Scientist: The surface this antibody Fv covers is mostly helical, with a neighbouring loop, and mixes acidic side chains with alanines and aromatic rings. It belongs to a bacterial DUF433 domain-containing protein.

The target sequence is: MELERYFDFLSPDDIRIKGTRVGIETVLDDYLDGSSPEEIAARDRSLSLEQVYATLLYYFHNRAQMDAYLEAWRAYTEAAWQEQERNPSPAVRRLRELKAHSASGVGIPAL

The starting binder is: VH: QVQLVQSGAEVKKPGASVKVSCKASGYTFTRDYFHWVRQAPGQGLEWMGRILYGNASTKYAPRLQDRVTMTRDTSTSTVYMELSSLRSEDTAVYYCARGRLWAGMDYWGQGTTVTVSS VL: DVVMTQSPLSLPVTLGQPASISCKSSQSLRLLGELTNLHWFQQRPGQSPRRLIYKASDRSSGVPDRFSGSGSGTDFTLKISRVEAEDVGVYYCMQEKQLPLTFGQGTRLEIK

Here is the predicted structure of the unmutated complex.
């Protein structure tokens, strides 16, 4: 699929925008939380508007699979936030983020 | 290495419930799914459902959804499967198994025999 | 539900000879990227299942290279290049494209 050339499929549950470190879940969570594609691209200089729109198109074309993908990532980010609340050491937070980064994703929900 | 250790064999009467535990040693990750799969004597494998460890989100096989409940306890790294309103055809070995989304089940417990007899 | 059909259901094989097991799905198992949601499990007598192959062709850690998986879409094959005595057991394919997850009926491999 020509659209899939915008992404690196590192594992079944880790899809990143090609040429960046950004997981597609980060863009999708921002969009689903109400950000426009333009706002998303403006907040992250590593992303082009073309890449943001490609990510949204891919999401809408593959809704069922992408919703499962996002559920697993949201569970990870919620757990990382809860761990931070229980153990607020900056070093522990950083290590947790680095371990989670090998599994992809940085969209931590606001609590 | 991850090991999955299940609770011991159970003998139950029809109409009772059974709760099987599955303790994960080593790391448990928020994006891991824990599945329950059963095998009646001399039969193949039947998927019962899964729980996402990080948020306890569950999906059940439609044939069982009215009778099965899956839970987990993060403080003990343990997942549970409870099957209610037991029938003789529920006699089986019950396995827990772990896996990431779309990667199958890479670790399996030793199985728990549940016998339902009158 | 996605129906998984294995053939043969019984597979007697001479020691040292190749074996081949077919698995067919009632619908395509292709998902995101080139992901194929078809996995193979081995259950030796008296033991729990273990994953042999995942994503149609990826060998699990510790699985000998005489095991290989291939196929795409609806047609999949597990091959054993030279059957050994320890390969006796039942082999299952499973799809993970759609809930509920479903297994094939199993193929019993025996040494004749």

Colleague: Every structure and binding outcome here is predicted by computation rather than measured. H: and L: mark the binder's heavy and light chains, target residues have no prefix, and numbering runs sequentially along each chain.

Scientist: H:Leu52 rests against Glu71 and Ala75, while the backbone of L:Gly33 hydrogen-bonds to Glu4 and Tyr58. Does swapping both to Thr disrupt association?

Colleague: Yes, predicted association is weaker, so the start remains the working design. The variant cannot be placed reliably on the target, so contacts offer no explanation, and neither swap can be blamed alone.

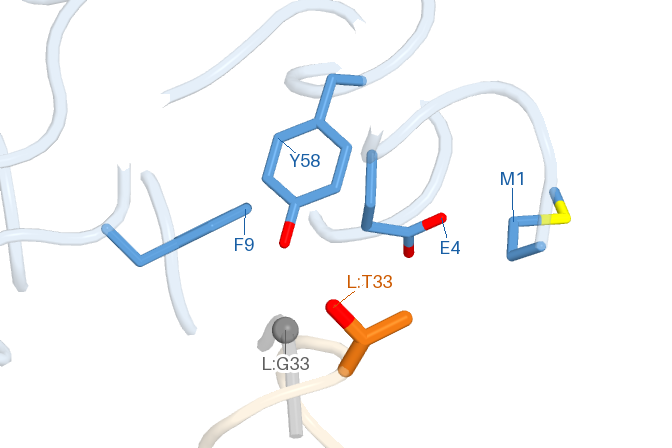
L:Gly33 to Thr near Glu4, Phe9 and Tyr58, with the old residue gray, the new one orange and target residues blue. Only one of the repeated predictions is pictured each time, with dashes for its possible hydrogen bonds; the text counts only contacts that most of the models share.

Scientist: Is H:Leu52 to Ile, at that same spot against Glu71 and Ala75, a favourable change?

Colleague: Yes, it is predicted to be favourable, and this becomes the working design. Ile keeps both contacts. Elsewhere, H:Tyr33 meets Ala72, H:Arg50 forms a salt bridge with Glu71 and H:Asn55 hydrogen-bonds to Glu78, though H:Leu101 leaves Ala68. Ile's shape may seat its neighbours better along the helix.

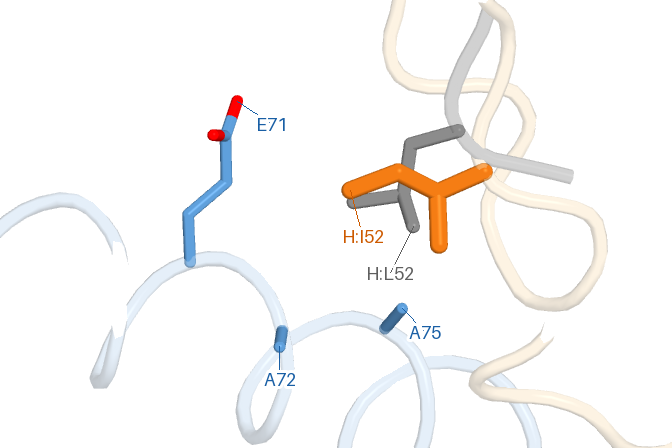
H:Leu52 to Ile beside Glu71, Ala72 and Ala75.

Scientist: H:Thr30 touches Ala79. Tell me whether H:Thr30 to Pro leaves binding better or worse.

Colleague: Better in the prediction, and the swap is kept. Pro touches Tyr76 as well as Ala79. Its ring probably offers a nonpolar surface to the aromatic side chain and may also steady the loop.

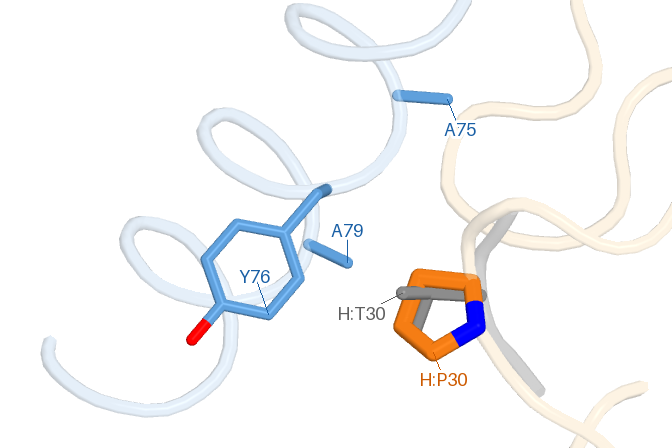
H:Thr30 to Pro beside Ala75, Tyr76 and Ala79.

Scientist: H:Arg31 forms a salt bridge with Asp13, hydrogen-bonds to its backbone and lies against Ala72, Trp73 and Tyr76. H:Ala103 has no lasting contact. What is the effect on affinity of H:Arg31 to Lys with H:Ala103 to Leu?

Colleague: Positive, as computed, and both carry forward. Lys preserves Arg's contacts, H:Leu103 reaches Pro12, and H:Leu101 regains Ala68. The added nonpolar packing plausibly helps, but the swaps' contributions cannot be separated.

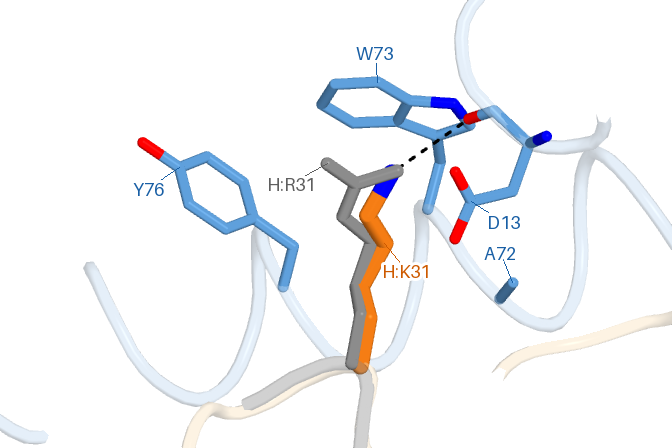
H:Arg31 to Lys among Asp13, Ala72, Trp73 and Tyr76.

Scientist: H:Tyr33 sits on Ala72. Would the antibody bind better or worse after H:Tyr33 to Trp?

Colleague: Far worse, by the prediction, so Tyr stays. Trp only grazes Ala68 and Ala72, and H:Trp102 loses Tyr69. The larger ring system probably cannot settle as closely against the helix.

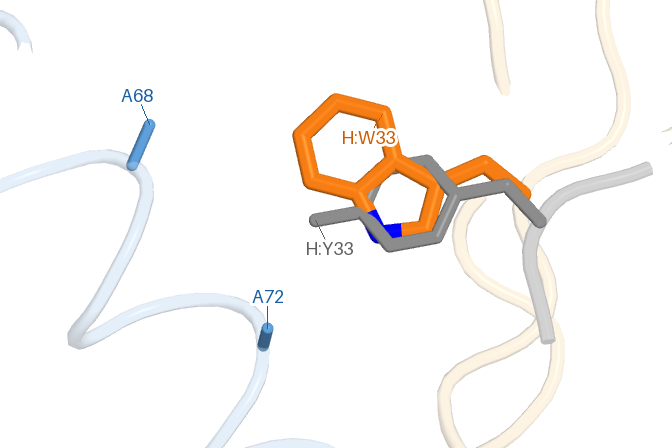
H:Tyr33 to Trp beside Ala68 and Ala72.

Scientist: H:Trp102 contacts Pro12, Gln65, Ala68 and Tyr69. Does H:Trp102 to Phe disrupt association?

Colleague: No, modelled association is about the same, and the working design keeps Trp. Phe holds only Pro12 and Gln65, suggesting that reaching Ala68 and Tyr69 from here adds little.

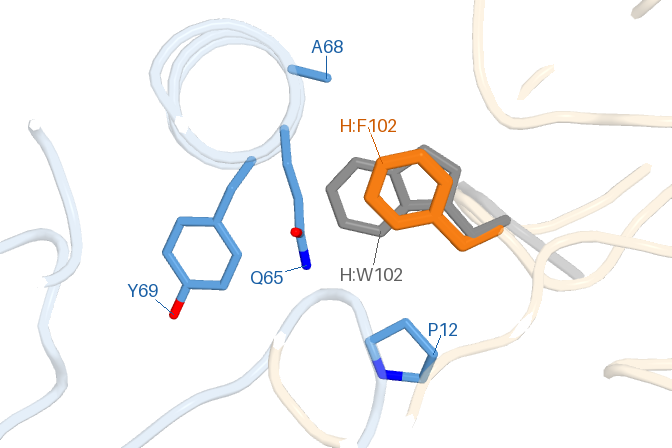
H:Trp102 to Phe with Pro12, Gln65, Ala68 and Tyr69.

Scientist: H:Ser57 hydrogen-bonds to Glu71. Could you say whether H:Ser57 to Tyr is favourable for binding?

Colleague: It is predicted to be unfavourable, so Ser stays. Tyr leans on Glu71 without the hydrogen bond, while H:Lys59 gains a salt bridge to that glutamate. A short side chain likely places its hydroxyl better for the carboxylate.

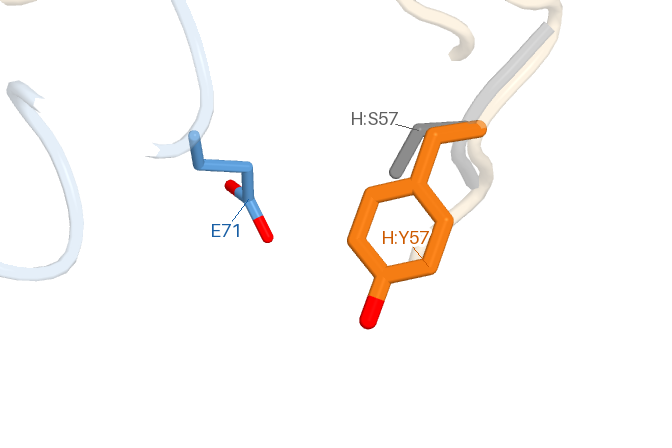
H:Ser57 to Tyr beside Glu71.

Scientist: In the working design, H:Lys59 only brushes Glu71 and H:Leu101 rests on Ala68. Does H:Lys59 to Arg with H:Leu101 to Val leave binding better or worse?

Colleague: Predicted binding is much worse, and neither is kept. Arg makes a salt bridge with Glu71, but Val merely skims Pro12, Asp13, Ala68 and Ala72. The shorter side chain may leave a gap, though either swap could contribute.

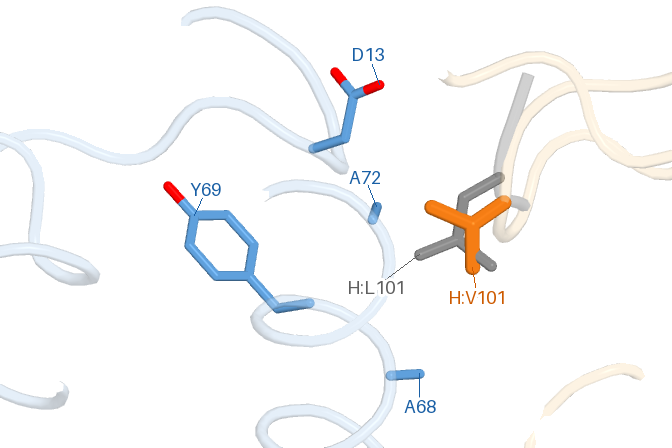
H:Leu101 to Val near Asp13, Ala68, Tyr69 and Ala72.

Scientist: At that Ala68 contact, is the effect of H:Leu101 to Met on affinity positive, negative or null?

Colleague: The computed effect is negative, so Leu remains. Met touches Asp13, Tyr69 and Ala72 as well as Ala68, so contacts alone don't explain the loss. Holding its flexible chain still may cost more than the extra reach returns.

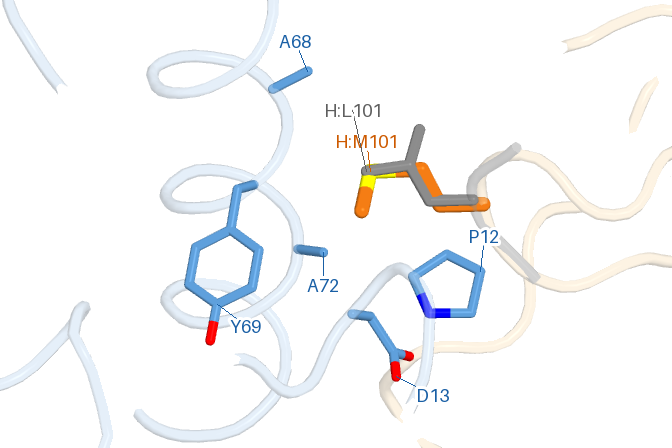
H:Leu101 to Met near Asp13, Ala68, Tyr69 and Ala72.

Scientist: L:Gly33 now has a backbone hydrogen bond to Glu4, and L:Asn37 makes no stable contact. Would binding be better or worse after L:Gly33 to Tyr with L:Asn37 to Gly?

Colleague: Better, as modelled, and both join the working design. Tyr lies against Glu4 and Phe9, while L:Gly37 also lacks a stable contact. H:Lys59 gains its salt bridge to Glu71, and H:Trp102 loses Tyr69. Covering Phe9 with a ring is a plausible benefit, although L:Gly37 could help indirectly by reshaping the loop.

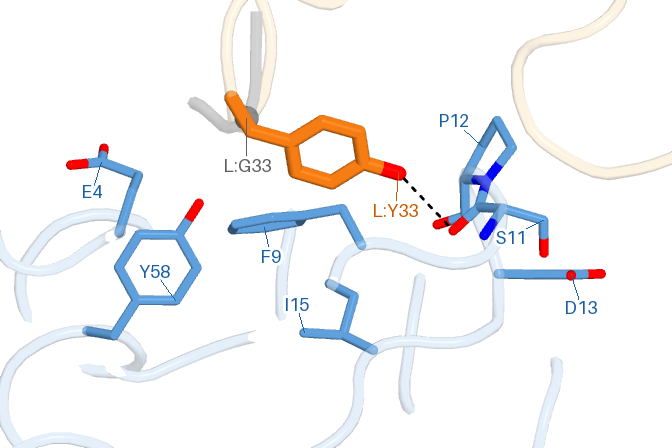
L:Gly33 to Tyr near Glu4, Phe9, Ile15 and Tyr58.

Scientist: H:Arg50 forms a salt bridge with Glu71, and H:Arg100 with Asp13. Does H:Arg50 to His with H:Arg100 to Pro disrupt association?

Colleague: Yes, association is expected to weaken, so both arginines stay. Neither replacement keeps a steady hold on the target. Losing positive partners for these acidic residues is the likely cause, with each swap's share unknown.

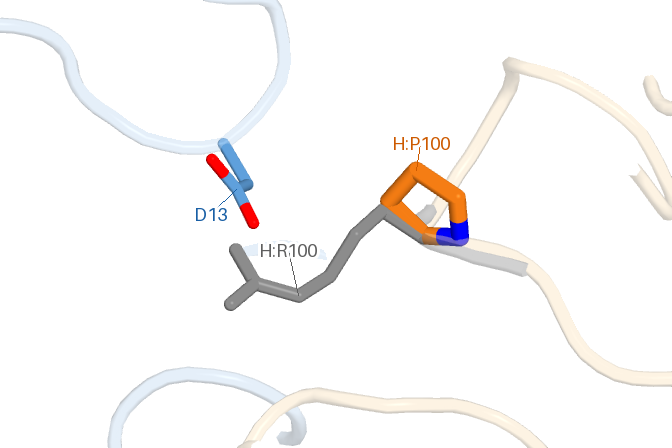
H:Arg100 to Pro beside Asp13.

Scientist: H:Lys31 engages both the charge and the backbone of Asp13 while lying along Ala72, Trp73 and Tyr76. Is H:Lys31 to Asn favourable?

Colleague: No, the prediction is strongly unfavourable, and Lys stays. Asn offers just a hydrogen bond to Asp13. H:Lys59 also loses its salt bridge, though H:Trp102 gains Ala68. Short, neutral Asn probably cannot combine charge pairing with packing as Lys and Arg both do.

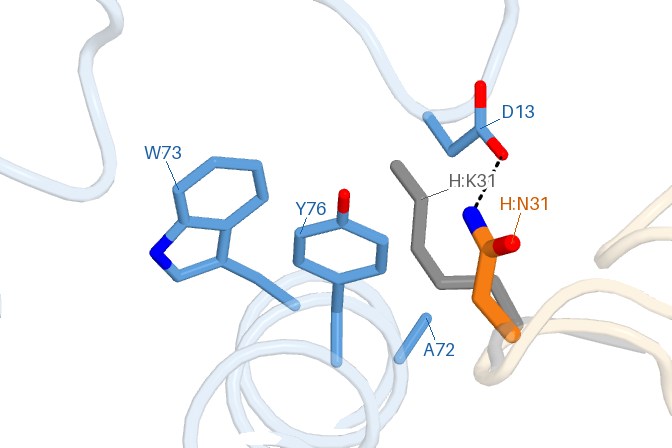
H:Lys31 to Asn among Asp13, Ala72, Trp73 and Tyr76.

Scientist: Return to H:Ser57 and its hydrogen bond with Glu71. Tell me whether H:Ser57 to Arg leaves binding better or worse.

Colleague: Worse in the model, so Ser is retained. Arg gives up the bond and only brushes Glu78. As with Tyr, a larger side chain seems to miss the geometry Ser achieves, even when its charge complements the surface.

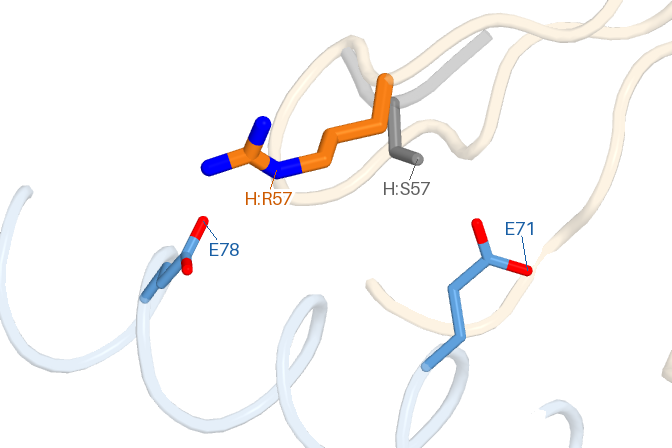
H:Ser57 to Arg near Glu71 and Glu78.

Scientist: H:Asn55 touches Ala75 and Glu78, hydrogen-bonding to the latter. L:Leu32 nestles among Tyr58, Asn62, Gln65 and Met66. What is the effect on affinity of H:Asn55 to His with L:Leu32 to Gly?

Colleague: The predicted effect is strongly negative, and the variant is dropped. His hydrogen-bonds to the Glu71 backbone and contacts Arg74, Ala75 and Glu78, but Gly scarcely reaches Tyr58, Asn62 and Gln65. H:Ile52 loses Ala75, H:Lys59 its salt bridge and L:Leu31 its contact with Gln65, while H:Trp102 gains Ala68. Removing leucine's bulk probably hurts, although the pair doesn't isolate it.

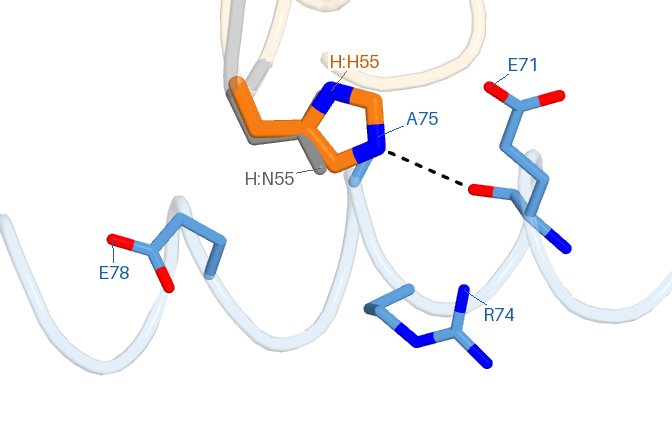
H:Asn55 to His beside Glu71, Arg74, Ala75 and Glu78.

Scientist: L:Tyr33 lies against Glu4 and Phe9. Would the antibody bind better or worse after L:Tyr33 to Phe?

Colleague: Neither; binding is expected to be similar, and Tyr stays. Phe touches Glu4, Phe7, Phe9, Ile15 and Tyr58, and its backbone hydrogen-bonds to Glu4. L:Leu35 reaches Phe9, and L:Leu32 trades its Met66 contact for a backbone hydrogen bond to Gln65. The hydroxyl appears dispensable, and the wider contacts bring no clear gain.

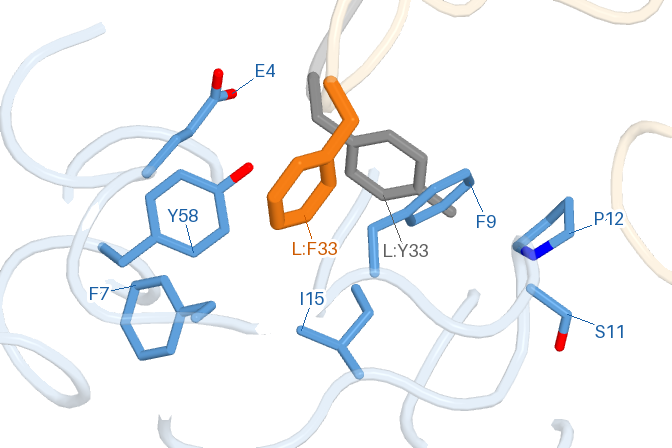
L:Tyr33 to Phe among Glu4, Phe7, Phe9, Ile15 and Tyr58.

Scientist: H:Gly54 lightly touches Ala75 and Ala79. Does H:Gly54 to Met, together with L:Tyr33 to Leu at the Glu4 and Phe9 contact, disrupt association?

Colleague: Yes, severely in the prediction, so neither is adopted. Met rests on Ala79, Leu meets Phe9 and Ile15, and the L:Leu32 backbone bonds to Gln65. However, H:Lys31 loses Ala72 and its Asp13 salt bridge, and H:Lys59 loses its bridge to Glu71. Either swap may shift the binder enough to disturb these charge pairs.

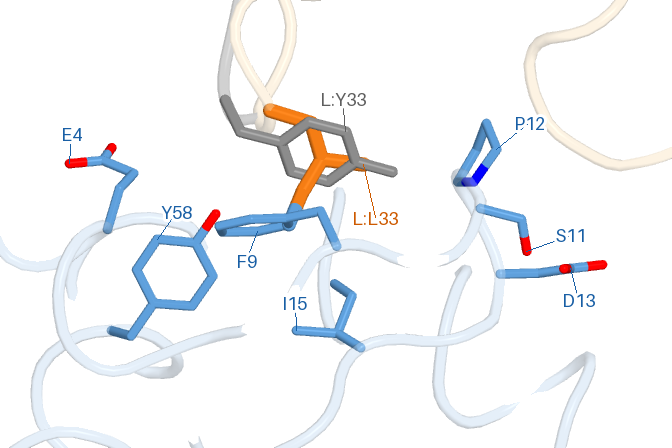
L:Tyr33 to Leu near Glu4, Phe9 and Ile15.

Scientist: H:Leu101 still rests on Ala68. Is H:Leu101 to Pro a favourable change?

Colleague: No, it is computed to be highly unfavourable, and Leu stays. No dependable bound arrangement emerges, so the new contacts are unknown. Pro restricts the backbone and lacks leucine's reach, and either could spoil this loop's fit.

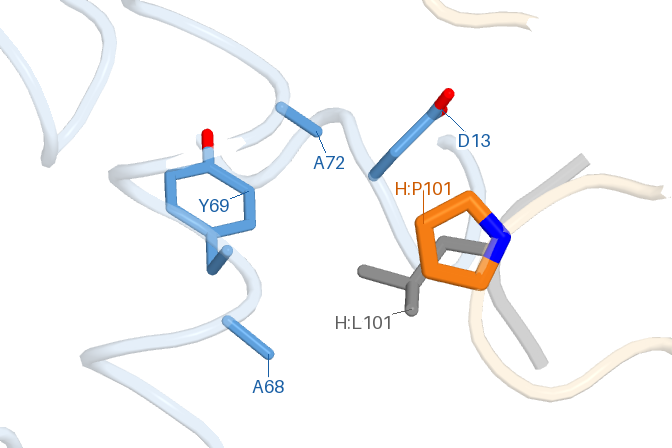
H:Leu101 to Pro near Asp13, Ala68, Tyr69 and Ala72.

Scientist: Which design ranks best overall?

Colleague: The one combining H:Thr30 to Pro, H:Arg31 to Lys, H:Leu52 to Ile, H:Ala103 to Leu, L:Gly33 to Tyr and L:Asn37 to Gly. It is predicted to bind far better than the start, with a confidently modelled interface.

Its sequence is: VH: QVQLVQSGAEVKKPGASVKVSCKASGYTFPKDYFHWVRQAPGQGLEWMGRIIYGNASTKYAPRLQDRVTMTRDTSTSTVYMELSSLRSEDTAVYYCARGRLWLGMDYWGQGTTVTVSS VL: DVVMTQSPLSLPVTLGQPASISCKSSQSLRLLYELTGLHWFQQRPGQSPRRLIYKASDRSSGVPDRFSGSGSGTDFTLKISRVEAEDVGVYYCMQEKQLPLTFGQGTRLEIK

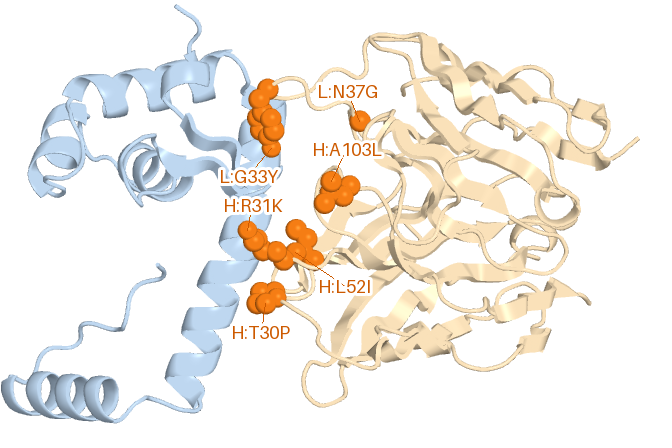
The whole final complex, with the target pale blue, the binder pale orange and side chains that differ from the start as orange spheres.

Scientist: So what does this target want from a binder?

Colleague: The predictions favour positive partners for Asp13 and Glu71. Asp13 pairs with H:Arg100 and H:Lys31, where a long, charged side chain can also lie along the helix. Glu71 takes H:Arg50, H:Lys59 and the small hydrogen-bonding H:Ser57.

Around these, they favour closely fitted packing: H:Pro30 on Tyr76 and Ala79, H:Tyr33 on Ala72, H:Ile52 by Ala75 and H:Leu101 on Ala68. Either Trp or Phe serves at H:102 against Pro12 and Gln65. With less certainty, because the evidence involves paired swaps, they favour H:Leu103 on Pro12, L:Leu32 by Tyr58 and Gln65, and Tyr or Phe at L:33 over Phe9, accompanied by L:Gly37.

They argue against a short, neutral residue at H:31, Trp at H:33, bulky residues at H:57, replacing H:Leu101 or removing the two salt-bridging arginines together. On this surface, fit appears to matter more to predicted binding than how many residues a side chain touches.